# Side-chain replacements in a nanobody against phosphoribosyl-AMP cyclohydrolase

The starting design was a 120-residue nanobody, modelled against a helical face of phosphoribosyl-AMP cyclohydrolase and the strands beside it.

Target sequence: MITVEEVNKAQESWGYGIVKIGELKSSLKECRMYALNFIKKMYNFDNGSVQFKPTKAADSQFRNDLKGALSYFIADDSDYNEDGGFAINPWTKVEFQNNSINIYDDIAIAMGNYFFTDLNGGKTKVEYSFVYKKNDLGKLKIILHHSSLPYSK

Starting nanobody: DVQLVESGGGLVQAGGSLGLSCAASGTISKFNRMGWYRQAPGKQREMVATSGRFGTTYYADSAKGRFTISRDNAKNTVYLQMNSLKPEDTAVYYCNYDTPDDNFDTIDYWGQGTQVTVSS

Predicted complex (target, then binder):
């Protein structure tokens, strides 16, 4: 039902989207329109619930609707003062390294690291858990995204 | 657009080895995966091995331990080293290149295919 290739393609599209959002940061209207479409295409907000805990969300830790998710990625929402806009840092490269991908019919679970490269060439290593569900149109949608920094003492 | 040129197919006896290569040219995306699929007569095309631009690789169960995918990003070329070949590996091997678009789908490009025949 779901294949490893489909998971890999969804991850590539996600990374591509993050880089493209950052490239649009100086054009607020374009950036917002692109980011909204990115979230709607990648996450299952239109068709069901999404569990989202992004790395840098501390006060409103869980962004389980479109508004909170959008603010996490591009900021500019007075209901989410803590947000600096993760995607408008910006990033020039996003690299995935899956530790494992487990497939259960129309559900896929991926856990691993992704690496975000900034304009200065600095890399940030982050951990992810993604759960994907295949919808009625055969598209993979994120239904869970948990992201965190690696443990440090 | 992306153009793909495969090479390295041929006839080999069971237990033998072959190396395939595929060079991509044209408008090369920062985000791409390249890989090898195969299709035996009367069967559906199946993934053999894939490699992301930045190192993530995946292998079909039938390929694990016998086949190795690698790539040279400077040449936009992907390689498949196939060892311990079996008659069941006989197929047309296709190079694939895929990249995301702004609608967050992927665009696939395919090579012409190269025949690999493993005699018993």

Numbering runs sequentially along each chain, not by an antibody scheme. The nanobody's CDR1 lay against the helix carrying target Glu12 and Tyr16, while CDR2 reached the strand around target Phe96. CDR3 set Phe104 among helical residues and presented aspartates to target Lys9, Lys20 and Lys139. Every structure and binding verdict here was computed, not measured.

## 1. Phe31Tyr and Asp98Glu

Phe31Tyr with Asp98Glu, assessed against the target, gave a large predicted loss in affinity. In CDR1, Phe31 had packed against target Gly15, Tyr16 and Val19, while CDR3's Asp98 only grazed target Lys9. Adding a hydroxyl and lengthening an acid were modest changes, yet no reliable pose emerged, and the old contacts did not explain why.

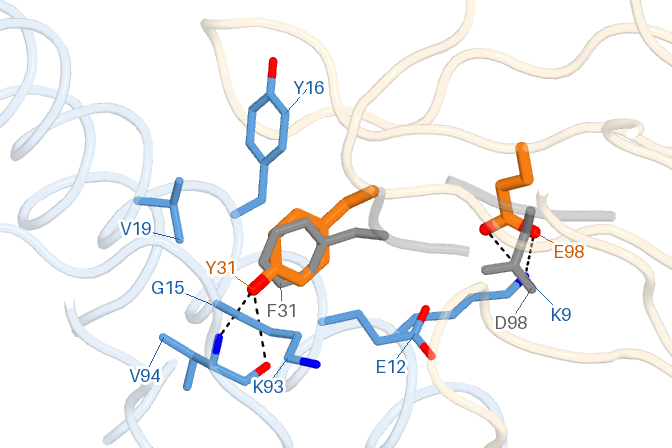
Phe31Tyr and Asp98Glu near target Lys9, Tyr16 and Val19, with old side chains gray, new ones orange and target residues blue. Each close-up shows one of several predicted models, with close polar atoms joined by dashes; the description keeps to bonds found in a majority of the models.

## 2. Asp102Tyr and Asp108Trp

The computed verdict on Asp102Tyr with Asp108Trp was sharply reduced binding. Asp102 had hydrogen-bonded to target Tyr16 and Tyr34 and paired with Lys20, and Asp108 had paired with target Lys9. Bulky, neutral rings could make neither salt bridge, which may be why the mutant could not be placed with confidence.

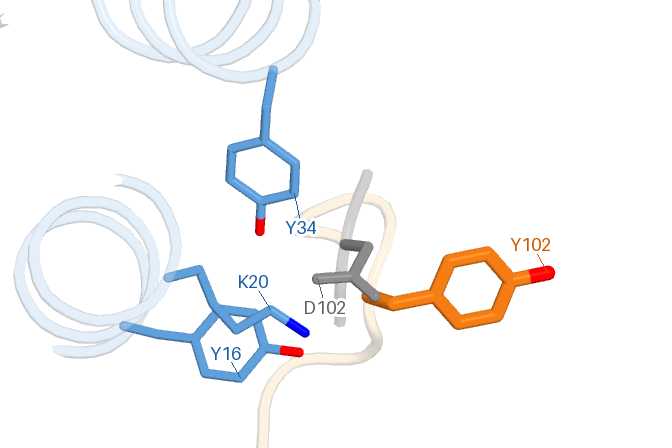
Asp102Tyr beside target Tyr16, Lys20 and Tyr34.

## 3. Phe54Leu and Thr106Phe

Against the best design so far, still the starting one, Phe54Leu with Thr106Phe lost heavily on predicted affinity. CDR2's Phe54 had rested on target strand residues Lys93 and Glu95, and CDR3's Thr106 on target Lys9. Leucine offered less flat surface and phenylalanine needed more room, so either could have caused the uncertain pose.

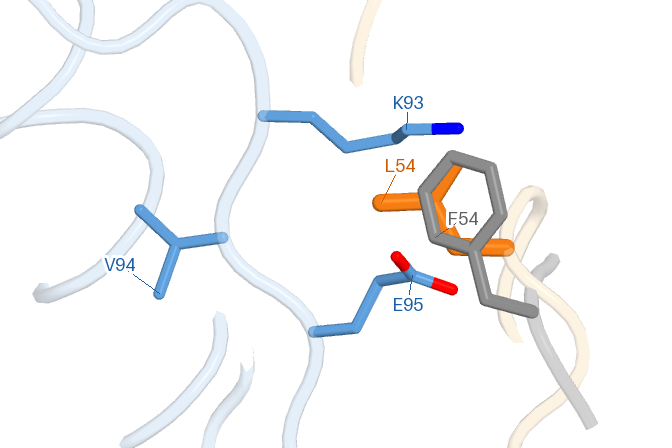
Phe54Leu beside target Lys93, Val94 and Glu95.

## 4. Arg33Ile and Asp101Pro

Arg33Ile with Asp101Pro was expected to weaken binding greatly. CDR1's Arg33 had lain against target Asn8 and Glu12, a polar patch poorly suited to isoleucine. Asp101 hardly met target Tyr16, but proline there could have distorted CDR3. No dependable pose was found to distinguish these explanations.

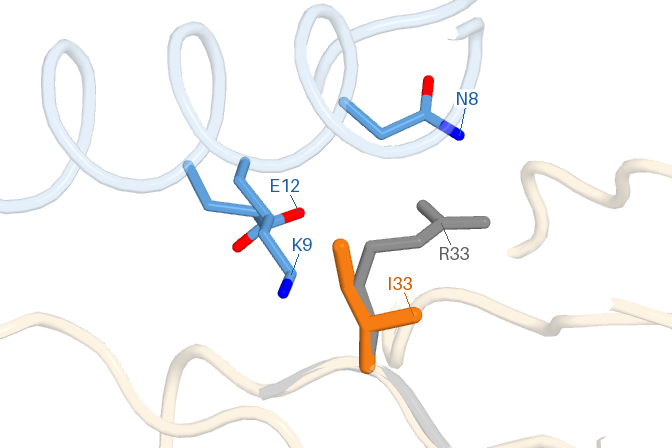
Arg33Ile beside target Asn8, Lys9 and Glu12.

## 5. Arg33Asn and Tyr58Asp

The mutant carrying Arg33Asn and Tyr58Asp was predicted to bind far more weakly, and its placement was uncertain. CDR2's Tyr58 had covered target Val4, Asn8, Asn98 and Ile101, hydrogen-bonding to Asn98. Both replacements shortened a side chain, and together they made the binder more negative near target Glu12, plausibly a poor match.

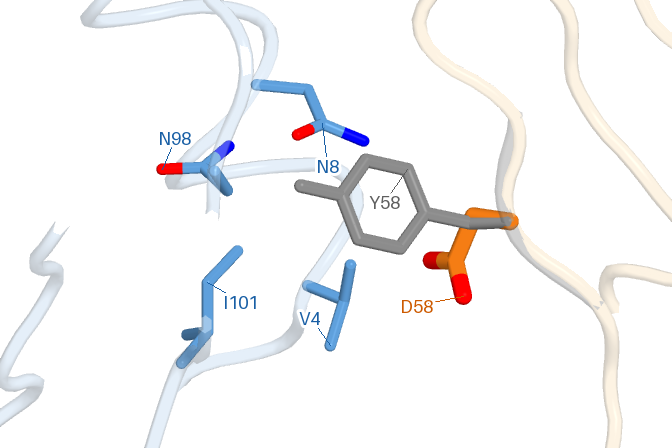
Tyr58Asp beside target Val4, Asn8, Asn98 and Ile101.

## 6. Asp101Glu and Asn103Tyr

Asp101Glu with Asn103Tyr showed a steep drop in modelled affinity and no convincing pose. Asn103 had hydrogen-bonded to target Lys41, and a large ring may not have fitted in its place. Asp101 had little contact to lose, though its replacement could not be ruled out as the cause.

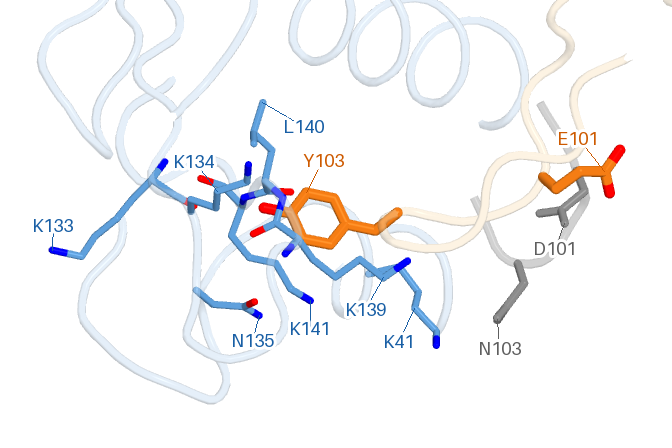
Asp101Glu and Asn103Tyr, with target Lys41, Lys139 and Lys141.

## 7. Phe31Gly and Thr56Ser

For Phe31Gly with Thr56Ser, the prediction was much poorer binding. Glycine removed the ring that had covered target Gly15, Tyr16 and Val19. Serine kept the hydroxyl of CDR2's Thr56, which had hydrogen-bonded to the backbone of target Phe96. Lost packing seemed the likelier cause, although no trustworthy pose supported that inference.

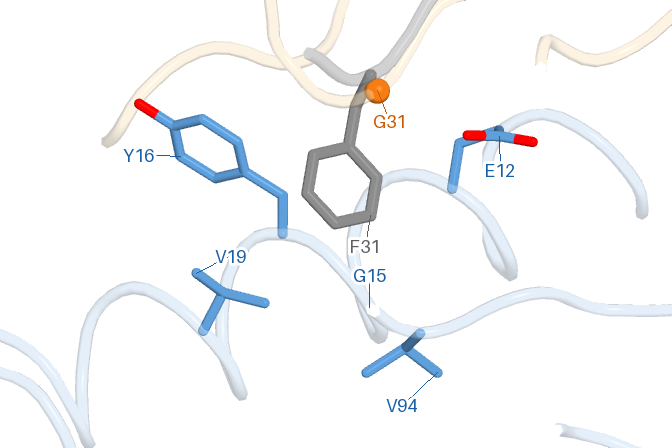
Phe31Gly beside target Gly15, Tyr16 and Val19.

## 8. Arg33Leu and Asp98Glu

Arg33Leu with Asp98Glu fell far behind the best design so far in predicted affinity, without a settled pose. Leucine, like isoleucine and asparagine earlier, removed a positive charge beside target Glu12. That pattern suggested a role for Arg33, but it was never changed alone, and Asp98Glu had already appeared in a losing mutant.

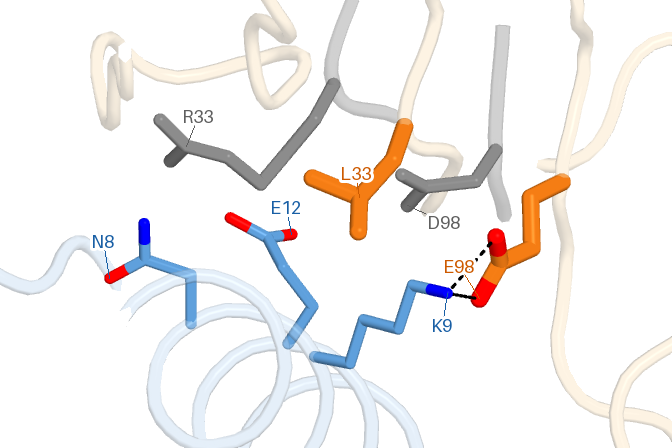
Arg33Leu and Asp98Glu near target Asn8, Lys9 and Glu12.

## 9. Phe31Tyr and Phe104Gln

Phe31Tyr with Phe104Gln was expected to impair binding severely. Phe104 had nestled among target Gly17, Tyr34, Asn37, Phe38, Lys41 and Met42. A polar amide probably suited this largely nonpolar pocket badly, a bigger disturbance than a hydroxyl on binder residue 31. The mutant had no reliable pose and was set aside like its predecessors.

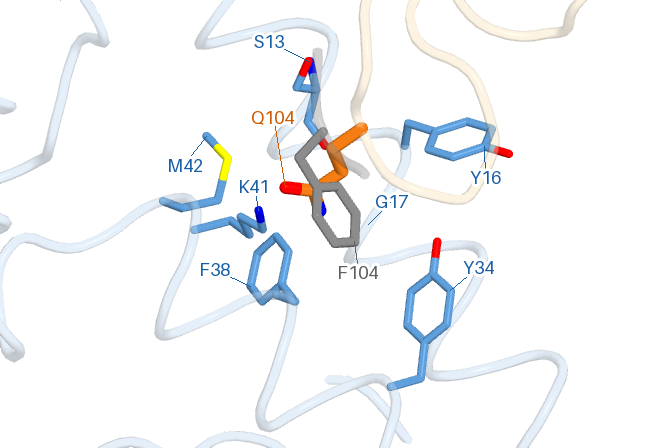
Phe104Gln among target Gly17, Tyr34, Phe38, Lys41 and Met42.

## 10. Tyr58Arg and Asp102Asn

With Tyr58Arg and Asp102Asn, the nanobody was predicted to bind far more strongly. Arg58 kept the contact with target Asn8, gave up Val4, Asn98 and Ile101, and hydrogen-bonded to the backbone of target Phe96, a bond binder Thr56 lost. Asn102 traded the links to target Tyr16, Lys20 and Tyr34 for a backbone hydrogen bond with target Asn37.

Elsewhere, binder Phe54 left target Glu95, and binder Arg33 formed a salt bridge with target Glu12 despite approaching the like-charged Lys9. The interface seemed to have resettled, perhaps helped by arginine's reach and charge, though neither replacement could be credited alone. Both were carried forward.

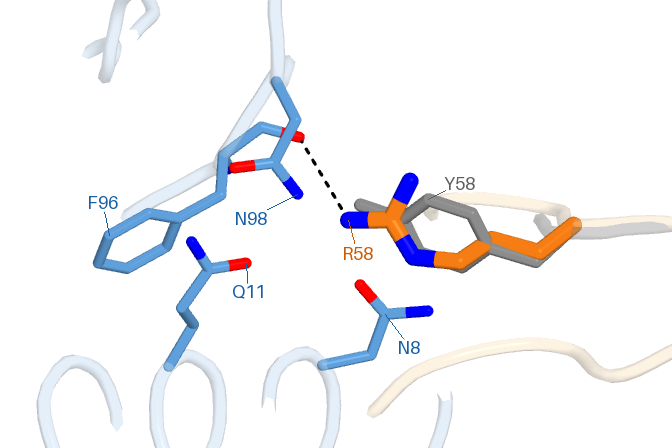
Tyr58Arg beside target Asn8, Gln11, Phe96 and Asn98.

## 11. Arg58Tyr and Asp98Glu

Arg58Tyr with Asp98Glu, compared with the new best design so far, brought a large computed loss in affinity and no credible pose. Restoring tyrosine removed the arginine that had reached the backbone of target Phe96. This fitted a useful role for Arg58, but Asp98Glu, near target Lys9, again clouded the comparison.

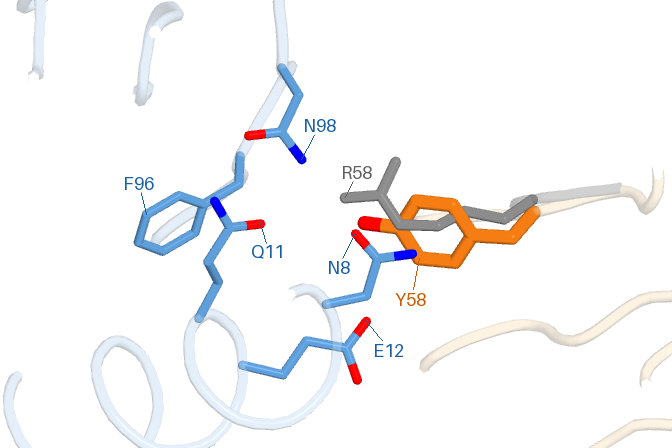
Arg58Tyr beside target Asn8, Glu12, Phe96 and Asn98.

## 12. Phe31Tyr and Arg53Leu

The modelled verdict on Phe31Tyr with Arg53Leu was improved binding. Tyr31 kept the packing on target Tyr16 and Val19 and added a hydrogen bond to Glu23. In CDR2, Leu53 lay against target Glu12 as arginine had, and added a backbone hydrogen bond with it and packing on target Tyr16. Binder Asp108 regained its salt bridge with target Lys9.

Either the hydroxyl or the added nonpolar contact could have helped, and both replacements were kept. The earlier losses with Phe31Tyr may have reflected its partners or the earlier pose.

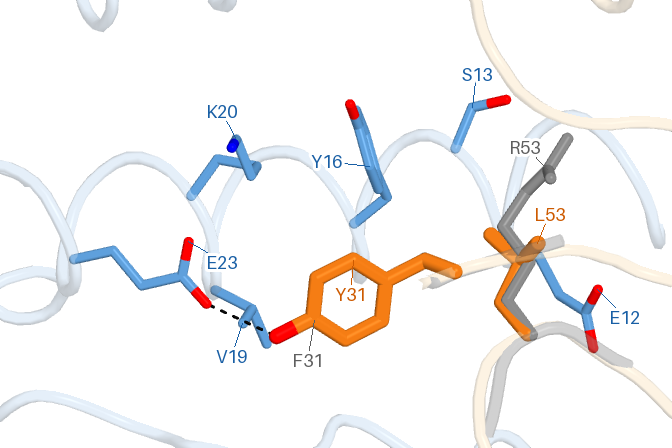
Phe31Tyr and Arg53Leu near target Glu12, Tyr16, Val19 and Glu23.

## 13. Phe104Tyr and Asp105Thr

Against the updated best design so far, Phe104Tyr with Asp105Thr lost by a wide margin in predicted affinity. Tyrosine brought a hydroxyl to the pocket around target Phe38 and Met42, while threonine removed the charge that paired with target Lys139. Either could explain the lack of a dependable pose.

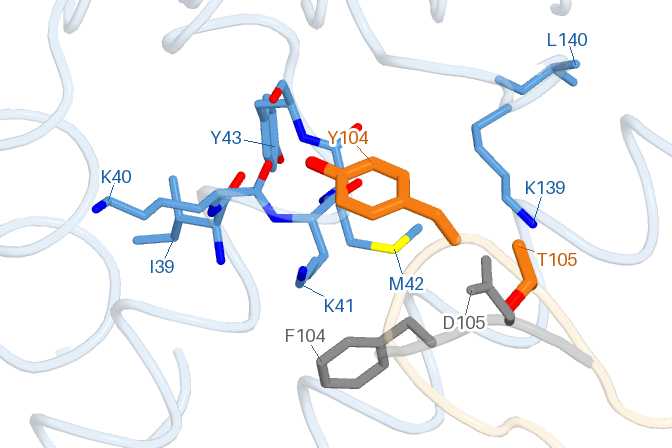
Phe104Tyr and Asp105Thr, with target Lys41, Met42 and Lys139.

## 14. Gly52Leu and Phe104Asn

Gly52Leu with Phe104Asn was expected to weaken binding greatly. CDR2's Leu52 packed on target Glu12, which glycine had only brushed. Asn104 touched target Ser13 and Met42 and hydrogen-bonded to the Ser13 backbone, but lost the ring's contacts with target Tyr16, Gly17, Tyr34, Phe38 and Lys41.

Binder Asn102 also lost its bond to target Asn37. New polar links, including binder Lys30 to target Glu23 and binder Asp105 to target Lys41, apparently could not make up for an underfilled pocket.

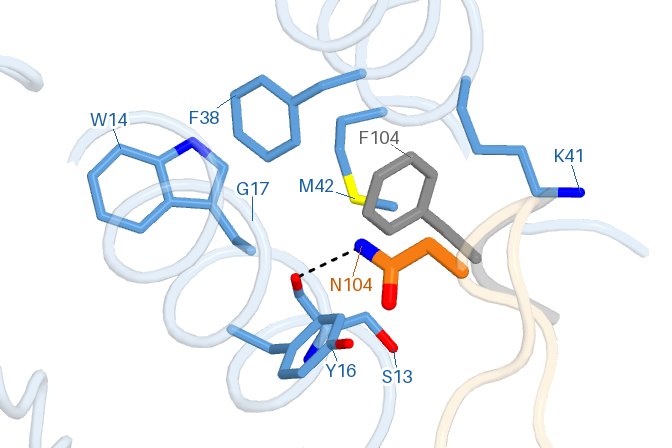
Phe104Asn among target Ser13, Tyr16, Phe38 and Met42.

## 15. Phe54Tyr and Asp98Gln

The Phe54Tyr and Asp98Gln mutant was predicted to bind much more weakly and could not be placed reliably. By now, Phe54 sat between the target's helix and strand, against Gly15, Tyr16, Val19, Lys93 and Val94, where a hydroxyl may have been hard to accommodate. Neutral glutamine also could not keep the salt bridge that Asp98 now made with target Lys9.

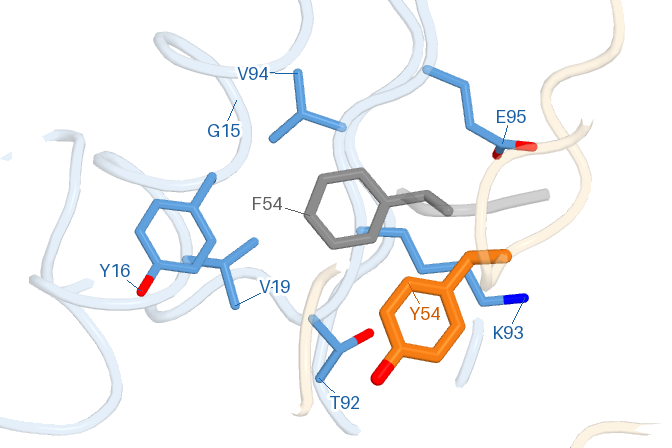
Phe54Tyr among target Gly15, Tyr16, Val19, Lys93 and Val94.

## 16. Phe54Tyr and Pro100Thr

Phe54Tyr with Pro100Thr produced a large fall in computed affinity, again with an uncertain pose. CDR3's Pro100 had packed on target Ser13 and Tyr16, and threonine may have loosened the loop. The repeated loss cast suspicion on Tyr54 without isolating it.

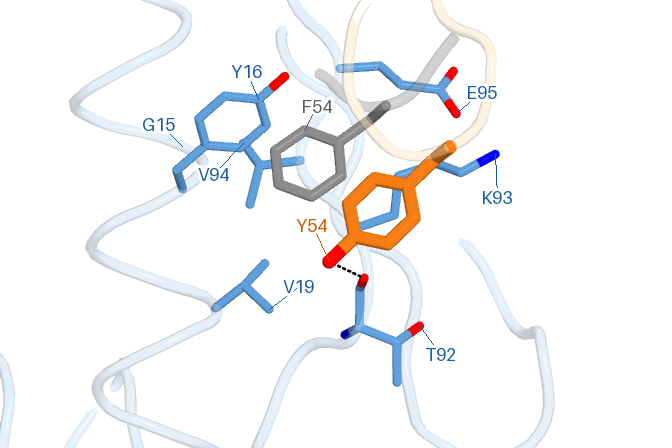
Phe54Tyr beside target Tyr16, Val19, Val94 and Glu95.

## 17. Leu53Phe and Pro100Ala

For Leu53Phe with Pro100Ala, the predicted result was greatly reduced binding. Phe53 kept the packing on target Glu12 and Tyr16 and reached Ser13, but lost the backbone hydrogen bond. Ala100 touched only target Tyr16. Binder Asn103 left target Lys41, which paired with binder Asp105. These shifts seemed small for such a loss, and proline's missing rigidity may have contributed.

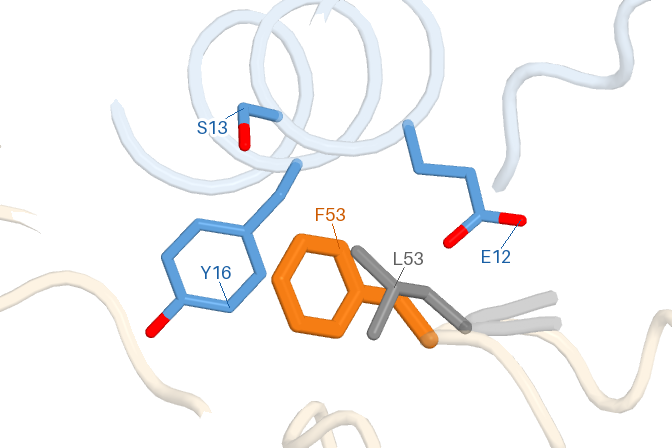
Leu53Phe beside target Glu12, Ser13 and Tyr16.

## What the target wants from a binder

The best design overall was mutant 12, carrying Phe31Tyr, Arg53Leu, Tyr58Arg and Asp102Asn. Its predicted binding was far better than the starting design's, and its interface was modelled with confidence.

Final nanobody: DVQLVESGGGLVQAGGSLGLSCAASGTISKYNRMGWYRQAPGKQREMVATSGLFGTTRYADSAKGRFTISRDNAKNTVYLQMNSLKPEDTAVYYCNYDTPDNNFDTIDYWGQGTQVTVSS

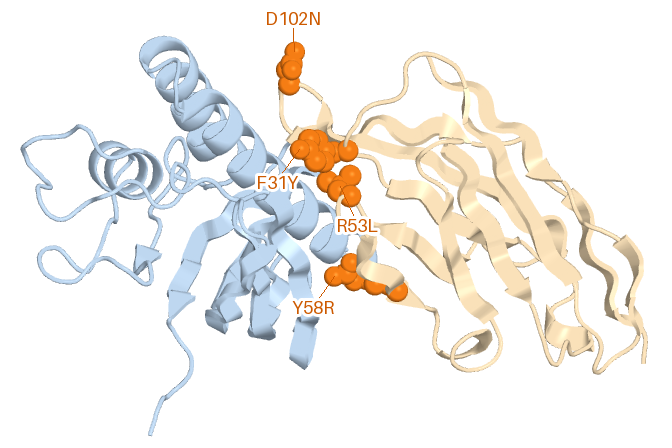
The final complex, with the target pale blue, the binder pale orange and side chains that differ from the start as orange spheres.

The predictions favored a nonpolar core around target Tyr16. Binder Phe104 filled the pocket by target Phe38 and Met42, and binder Phe54 bridged helix and strand. Binder Leu53 and Pro100 packed on Tyr16 itself, as did Tyr31, whose hydroxyl reached target Glu23.

Around that core, the favored design matched charges. Binder Arg33 and Arg58 both paired with target Glu12, and Arg58 also bonded to the backbone of target Phe96. Binder Asp98 and Asp108 met target Lys9, and Asp105 met target Lys139. Neutral Asn102 served beside target Asn37, and framework Tyr37 on the binder hydrogen-bonded to target Glu5.

Because replacements always came in pairs, the lessons for single positions remained inferences. On that footing, the predictions argued against polar groups at binder position 104, leucine or tyrosine at 54, and glutamate or glutamine at 98. They also disfavored stripping the ring from 31, the positive charge from 33 or the proline from 100.